# A nanobody against a Bacillales multi-ubiquitin domain-containing protein

The starting design is a nanobody that lays all three of its CDR loops against the target, a multi-ubiquitin domain-containing protein from Bacillales, or possibly one domain of it. Every structure and binding outcome here is a model's prediction, with no laboratory measurement behind it.

Target sequence: MQEEKKEHQVQIYLNSRPRIVDKEKLSFRDVIVLYYGSYDENPNVAYTVSHKRNEHTPSVSMVDGDEVQVKEGMMFSVSKTDKS

Starting nanobody: QVQLVESGGGSAQPGGSLRLSCAVSGSIPVIYRMGWFRQAPGKQRELVARIGSGGTNKNYADSVKGRFTISRDNGWNTVYLQSNSLKPEDSAVYYCNVRGFNPSGIPIEEYWGQGTQVTVSS

Folding the sequences together gives this model.
Amino acid sequence: MQEEKKEHQVQIYLNSRPRIVDKEKLSFRDVIVLYYGSYDENPNVAYTVSHKRNEHTPSVSMVDGDEVQVKEGMMFSVSKTDKS
Amino acid sequence: QVQLVESGGGSAQPGGSLRLSCAVSGSIPVIYRMGWFRQAPGKQRELVARIGSGGTNKNYADSVKGRFTISRDNGWNTVYLQSNSLKPEDSAVYYCNVRGFNPSGIPIEEYWGQGTQVTVSS
Repeated sequence: MQEEKKEHQVQIYLNSRPRIVDKEKLSFRDVIVLYYGSYDENPNVAYTVSHKRNEHTPSVSMVDGDEVQVKEGMMFSVSKTDKS
Repeated sequence: QVQLVESGGGSAQPGGSLRLSCAVSGSIPVIYRMGWFRQAPGKQRELVARIGSGGTNKNYADSVKGRFTISRDNGWNTVYLQSNSLKPEDSAVYYCNVRGFNPSGIPIEEYWGQGTQVTVSS
């Protein structure tokens, strides 16, 4: 696949969907916005975010306030639950 | 079409303050980063401050750390730069920058404002 990224960018995956981002840290909230388009501030909404280097490595969980340096091919899992 | 409207520029005395605002309108599907760059005559445009989604991931140029604060309005697609303890070397045209994407597309798109002049006199 011919990627449309620049030298300072990498391709990551959000629930298997590809996304080009800058080579920088992504926060917990960044990942949620990249996948869902917005961050819901309602305290009854809980987000689950994790990442792994590739399909063969263990997942690492993130909580609000966490950041991770993105790398080419990094895979994120993102979901939300409404407690109401 | 995406439009970025800067405001709040103008003249200040050394040690003074200005608050820059940038309102984003038009058809941006998702805003990923918002920020401010500046360009003084004869110099390259440089990053001043950038803020990530949800109001986190703040980054500042070393030259403005401790003096400038970037923030976002939750209810509007608006970014602010509170510029305190201004110095003559802060004089420049300040540009709003927005990076966003179409949820169905892969590449990040970038948008620039027309700029607002900040002049700090001696």

Residues are numbered sequentially along each chain, not by an antibody scheme. In CDR1, Y32 leans against target L26 and L34, while R33 forms salt bridges with target E24 and D30. CDR2 hydrogen-bonds to target S27 and to R29 and D30 in the target's helix. CDR3 follows the target strand from P18 to D22, laying F101, I106 and I108 against it and pairing R99 with the target's D22.

Each mutant carries replacements in the nanobody and is compared with the current lead, the best design up to that point.

## CDR1 and CDR2 at the target's acidic patch

What does Y32Q/G54S do to the starting design?

Predicted binding is much weaker, and the model cannot place the mutant with confidence. Y32 offers a ring to target L26 and L34 and a hydrogen bond to target E24; glutamine could supply the bond but not the ring. Serine also adds a side chain where the G54 backbone bonds to target R29. Either change could be responsible.

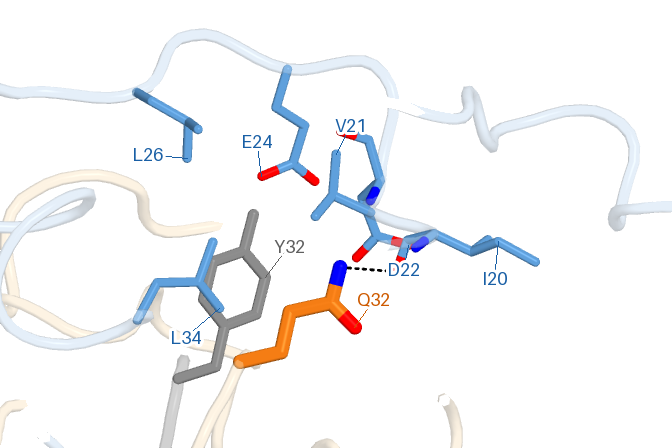
Y32Q near target E24, L26 and L34, with the old side chain gray, the new one orange and target residues blue. Only one of the repeated predictions is pictured each time, with dashes for its possible hydrogen bonds; the text goes by what most predictions agree on, which may be fewer bonds.

How does R33K/S53R/G54F fare?

It is far less likely to bind, by the model, which finds no reliable pose. Lysine keeps the charge of R33 but lacks the broad guanidinium group that reaches target E24 and D30. The other replacements put bulky side chains where CDR2 bonds to the target helix through its backbone, so crowding is also plausible.

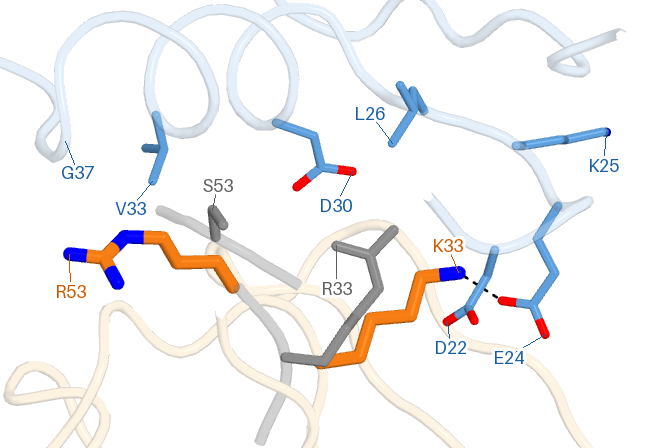
R33K and S53R, with target E24, K25, D30 and V33.

What happens with Y32D/N57F/F101W?

The mutant is predicted to bind much more weakly, with an uncertain placement. Aspartate brings a negative charge near target E24, phenylalanine cannot make the side-chain hydrogen bonds of N57, and tryptophan enlarges the ring lying against target R19 and L34. Their effects cannot be separated.

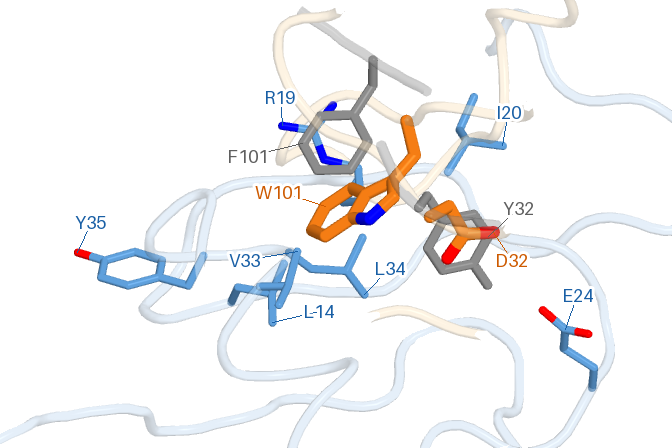
Y32D and F101W laid onto the earlier design's pose, near target R19, E24 and L34.

What about N57I alone?

It is predicted to be strongly deleterious, and the pose becomes unreliable. In the starting design, N57 hydrogen-bonds to target S27, D30 and the K25 backbone. Isoleucine has no polar side-chain atoms, so losing this anchor for CDR2 is a likely cause.

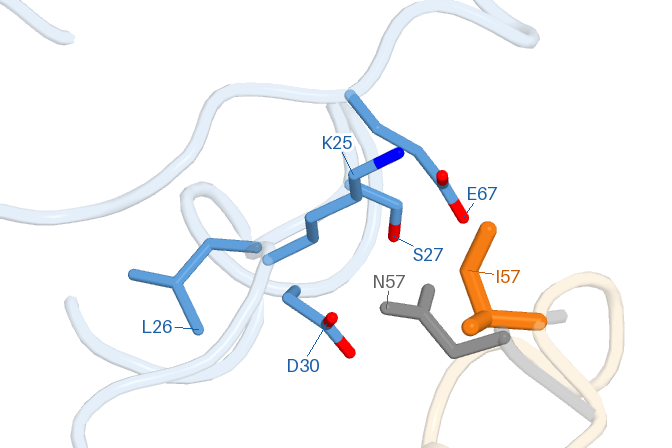
N57I laid onto the earlier design's pose, beside target K25, S27 and D30.

Where does R33M/G54D/I106V leave the interface?

Predicted binding is far weaker, with no dependable arrangement to inspect. Methionine cannot form the salt bridges of R33, and aspartate at 54 adds an acid near target D30. Valine trims I106, which covers target P18, R19 and I20. The charge changes look the more disruptive, though none is tested alone.

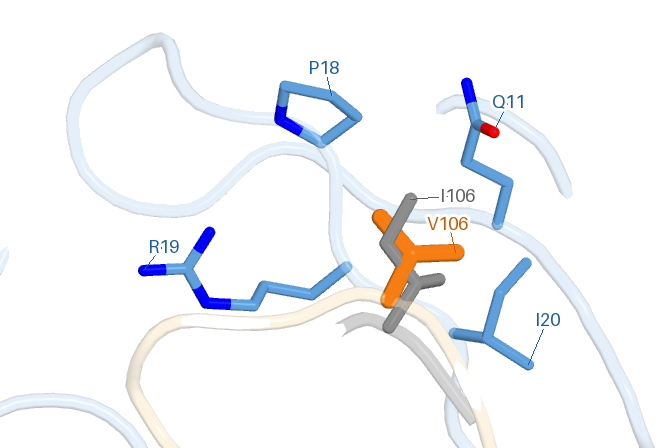
I106V next to target P18, R19 and I20.

Can one ring stand in for another, as in Y32H?

By the model, this mutant is much less likely to bind, and it has no trustworthy pose. Histidine is shorter and more polar than tyrosine, so it may neither reach target E24 nor cover target L26 and L34 as well. This single replacement shows that position 32 is sensitive in its own right.

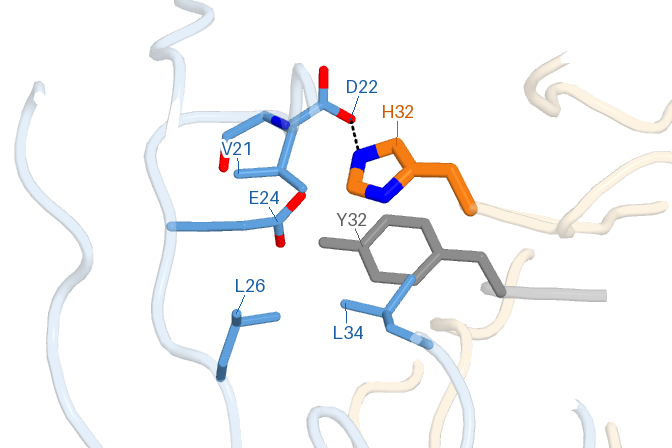
Y32H among target V21, E24, L26 and L34.

## CDR3 along the target strand

What is the effect of S53Y/R99F/F101W?

Predicted binding is much weaker, and the model does not settle on a pose. Phenylalanine removes the charge that pairs R99 with target D22. Tyrosine may be too large for the place S53 occupies against target V33, and tryptophan again enlarges position 101. Any of these could contribute.

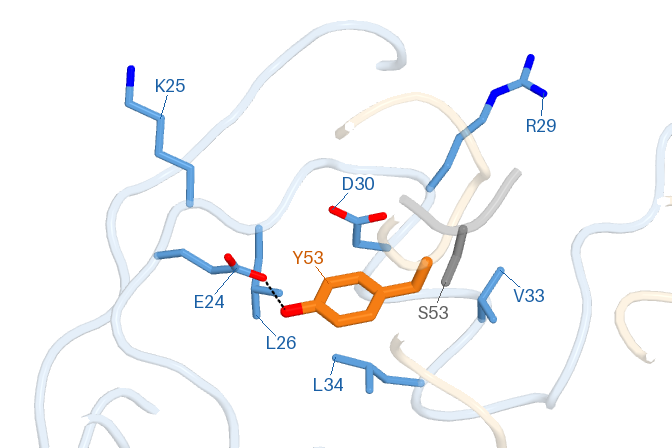
S53Y beside target R29, D30 and V33.

How does I108A compare with the current lead?

It is predicted to bind more weakly, though the drop is smaller than for the earlier mutants. I108 rests against target I20 and V21, and alanine probably leaves that hydrophobic surface uncovered. The mutant's pose is too uncertain to confirm this.

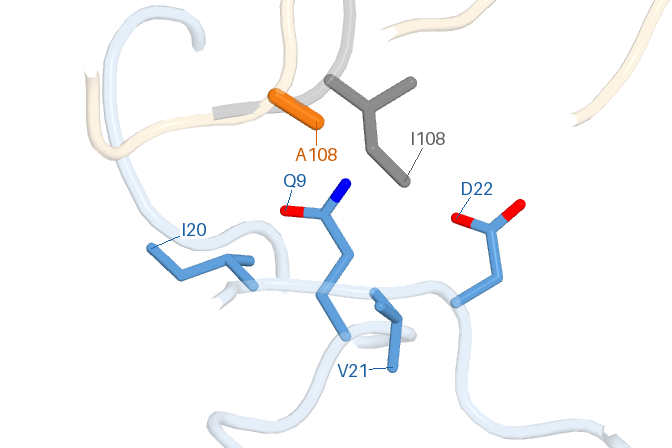
I108A near target I20 and V21.

What comes of G52S/F101Y/P107G?

Predicted binding is much stronger, and this mutant becomes the current lead. G52 only grazes target D30, whereas serine hydrogen-bonds to it. Y101 keeps the ring contacts with target R19 and L34 and adds a hydrogen bond to the target's I20 backbone. Position 107 remains marginal to the interface.

CDR1 shifts too: V30 moves from target G37 to L34, and Y32 trades target E24 and L26 for V21 and the D22 backbone. The added hydroxyl groups are a plausible source of the gain, but no replacement can take sole credit.

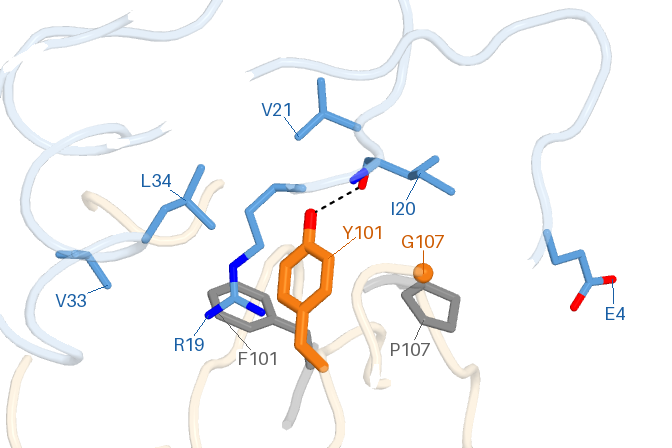
F101Y and P107G, with target R19, I20, V21 and L34.

## CDR2 beside the target helix

With those replacements in place, what does G55N do?

It is predicted to be strongly deleterious. G55 only brushes target D30, and asparagine makes no consistent contact. Meanwhile, nanobody V30 slips back from target L34 to G37, and Y32 loses target V21 and the D22 backbone. Glycine may allow a CDR2 shape that helps seat CDR1.

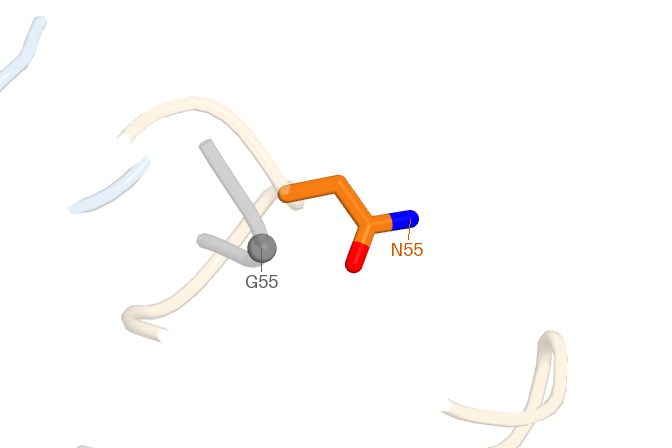
G55N, with no target residue close enough to be drawn.

What does N57I do in this background?

This time it is predicted to be beneficial, and it is carried forward. In the current lead, N57 no longer makes its original hydrogen bonds and merely skims target K25 and E67. Isoleucine nestles against target K25, L26, S27 and E67, and nanobody R33 regains its salt bridge with target D30.

With S52 now bonding to target D30, position 57 seems free to contribute by packing. The same replacement can thus have opposite effects, depending on what the old side chain is doing.

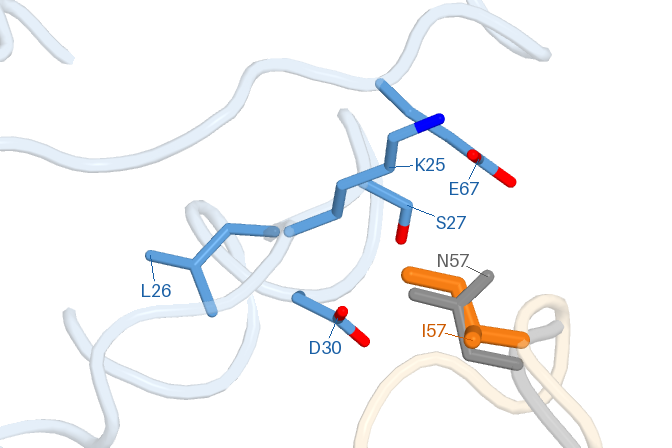
N57I beside target K25, L26, S27 and E67.

How does S53G/G105S change things?

The mutant is predicted to bind more tightly and becomes the current lead. Glycine gives up most of the contact S53 has with target V33, while nanobody V30 picks up that residue and Y32 loses target L34. S105 keeps the backbone hydrogen bond that G105 makes to target R19. These contacts do not clearly explain the gain, or which replacement supplies it.

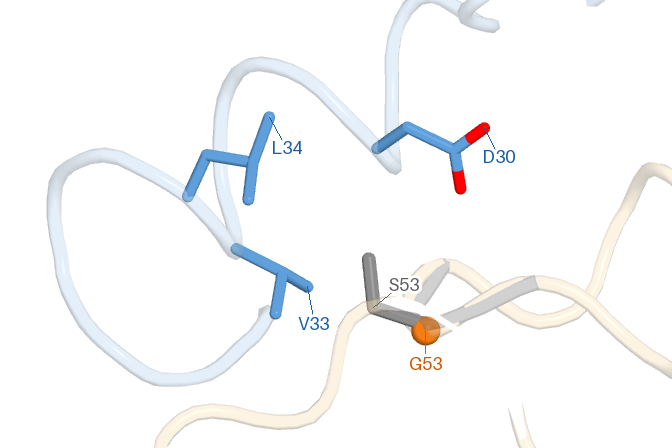
S53G facing target D30, V33 and L34.

And S52H/G54N/I108K?

It is far less likely to bind, by the model, and its position on the target is unresolved. In the current lead, both S52 and the G54 backbone hydrogen-bond to target D30, in a space that larger residues may crowd. Lysine also puts a charge where I108 meets target V21.

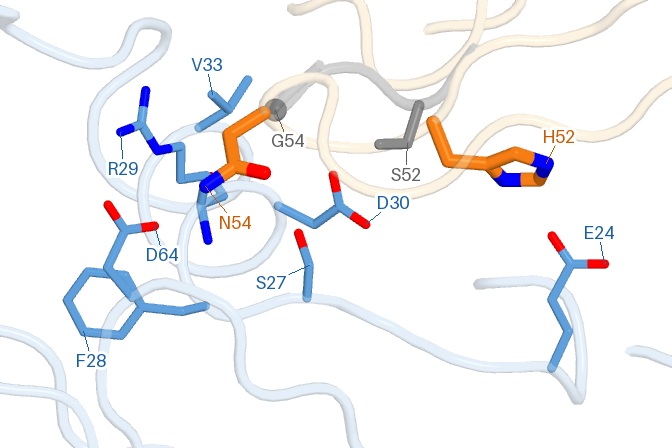
S52H and G54N laid onto the earlier design's pose, near target S27, R29 and D30.

## Where CDR1 and CDR2 meet the target

What follows from Y32V/S52Y?

Predicted binding is far weaker, with no convincing pose. Valine lacks the reach and the hydroxyl of Y32, which now lies against target V21 and D22. Tyrosine at 52 has a hydroxyl, but probably holds it too far out to reproduce the serine's bond to target D30.

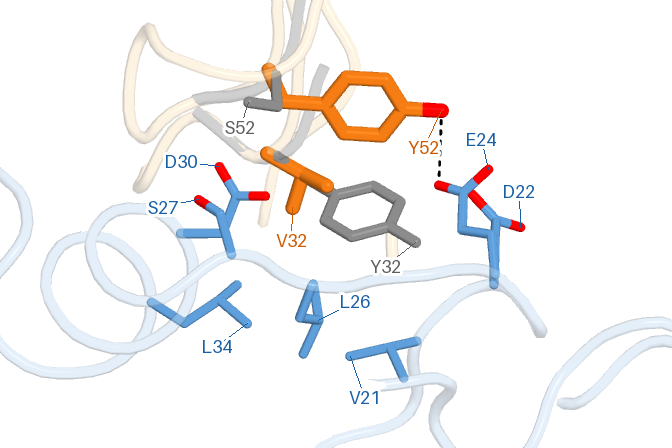
Y32V and S52Y, with target V21, D22 and D30.

Does I31T make a difference?

It is predicted to be strongly deleterious, leaving the model unsure of the pose. I31 makes only glancing contact with target V33, so the contacts do not account for the loss. The isoleucine may help hold CDR1 in shape.

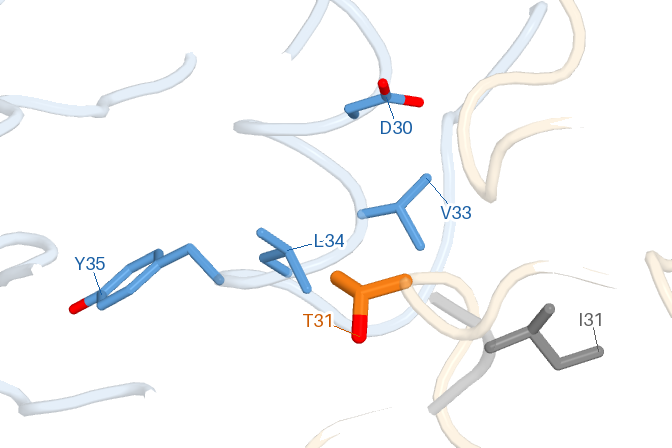
I31T laid onto the earlier design's pose, near target V33 and L34.

What does the model make of Y32R/R50N/Y101W?

The mutant is predicted to bind much more weakly. R32 leaves the tyrosine's site at target V21 and D22, lies against target E24 and L26, and bonds to target E24, D30 and the K25 backbone. Nanobody R33 loses its own bonds to the last two, so the new arginine seems largely to displace its neighbor.

N50 also loses the salt bridge between R50 and target E24. W101 still meets target R19 and L34 but drops the hydrogen bond to the target's I20 backbone. The new salt bridges apparently do not repay these losses.

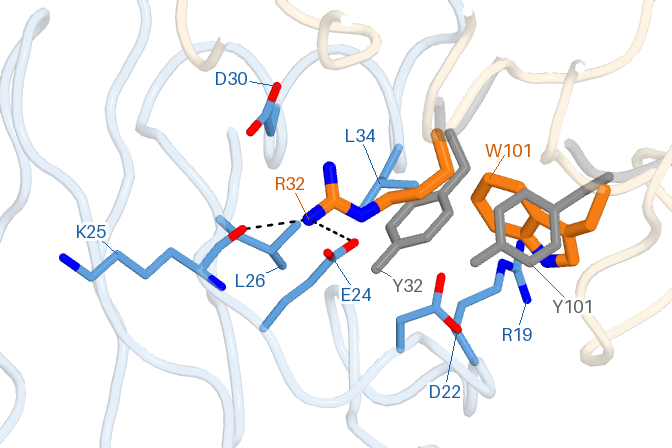
Y32R and Y101W, with target R19, E24, K25, D30 and L34.

How does G54P/I108S turn out?

Predicted binding is much weaker, and the placement is unreliable. Proline restricts the backbone and has no amide hydrogen, which could break the bond from G54 to target D30. Serine takes the hydrophobic bulk of I108 away from target V21, much as alanine does. Both may contribute.

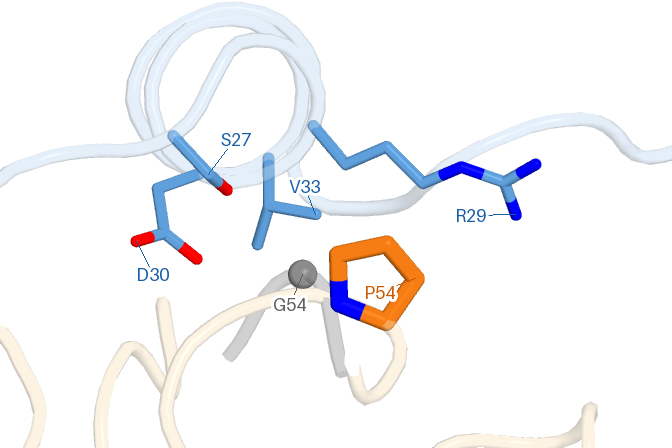
G54P laid onto the earlier design's pose, beside target S27, R29, D30 and V33.

## What this target wants

The best design overall carries G52S/S53G/N57I/F101Y/G105S/P107G. It is predicted to bind much more tightly than the starting nanobody, and the model is confident in its interface.

Final nanobody: QVQLVESGGGSAQPGGSLRLSCAVSGSIPVIYRMGWFRQAPGKQRELVARISGGGTIKNYADSVKGRFTISRDNGWNTVYLQSNSLKPEDSAVYYCNVRGYNPSSIGIEEYWGQGTQVTVSS

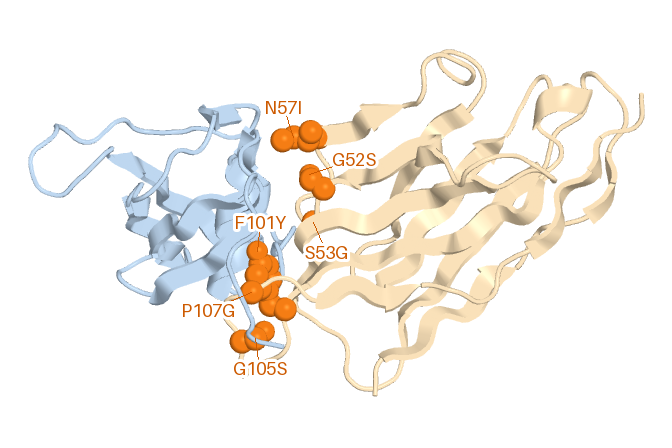
The final complex, with the target pale blue, the nanobody pale orange and side chains that differ from the start as orange spheres.

The predictions favor positive charge and compact hydrogen-bond donors opposite the target's acids. Nanobody R33 bridges target E24 and D30, R50 pairs with target E24, and R99 with target D22. S52 and the G54 backbone also bond to target D30, and T56 to target S27.

Along the target strand from P18 to D22, they favor hydrophobic side chains combined with hydrogen bonds to the target backbone. Nanobody Y32 and Y101 provide both, as does I106 through its side chain and backbone, while I108 covers target V21. Nanobody V30 covers V33 and L34 on the target helix. Isoleucine at 57 suits the target surface from K25 to S27, but only in a background where the asparagine's hydrogen bonds have already lapsed.

The clearest things to avoid, each tested alone, are histidine at nanobody position 32, threonine at 31, asparagine at 55 and alanine at 108. On the less certain evidence of combined replacements, the predictions also favor keeping the arginines and G54, and avoiding bulky residues at 52 and 53 or tryptophan at 101.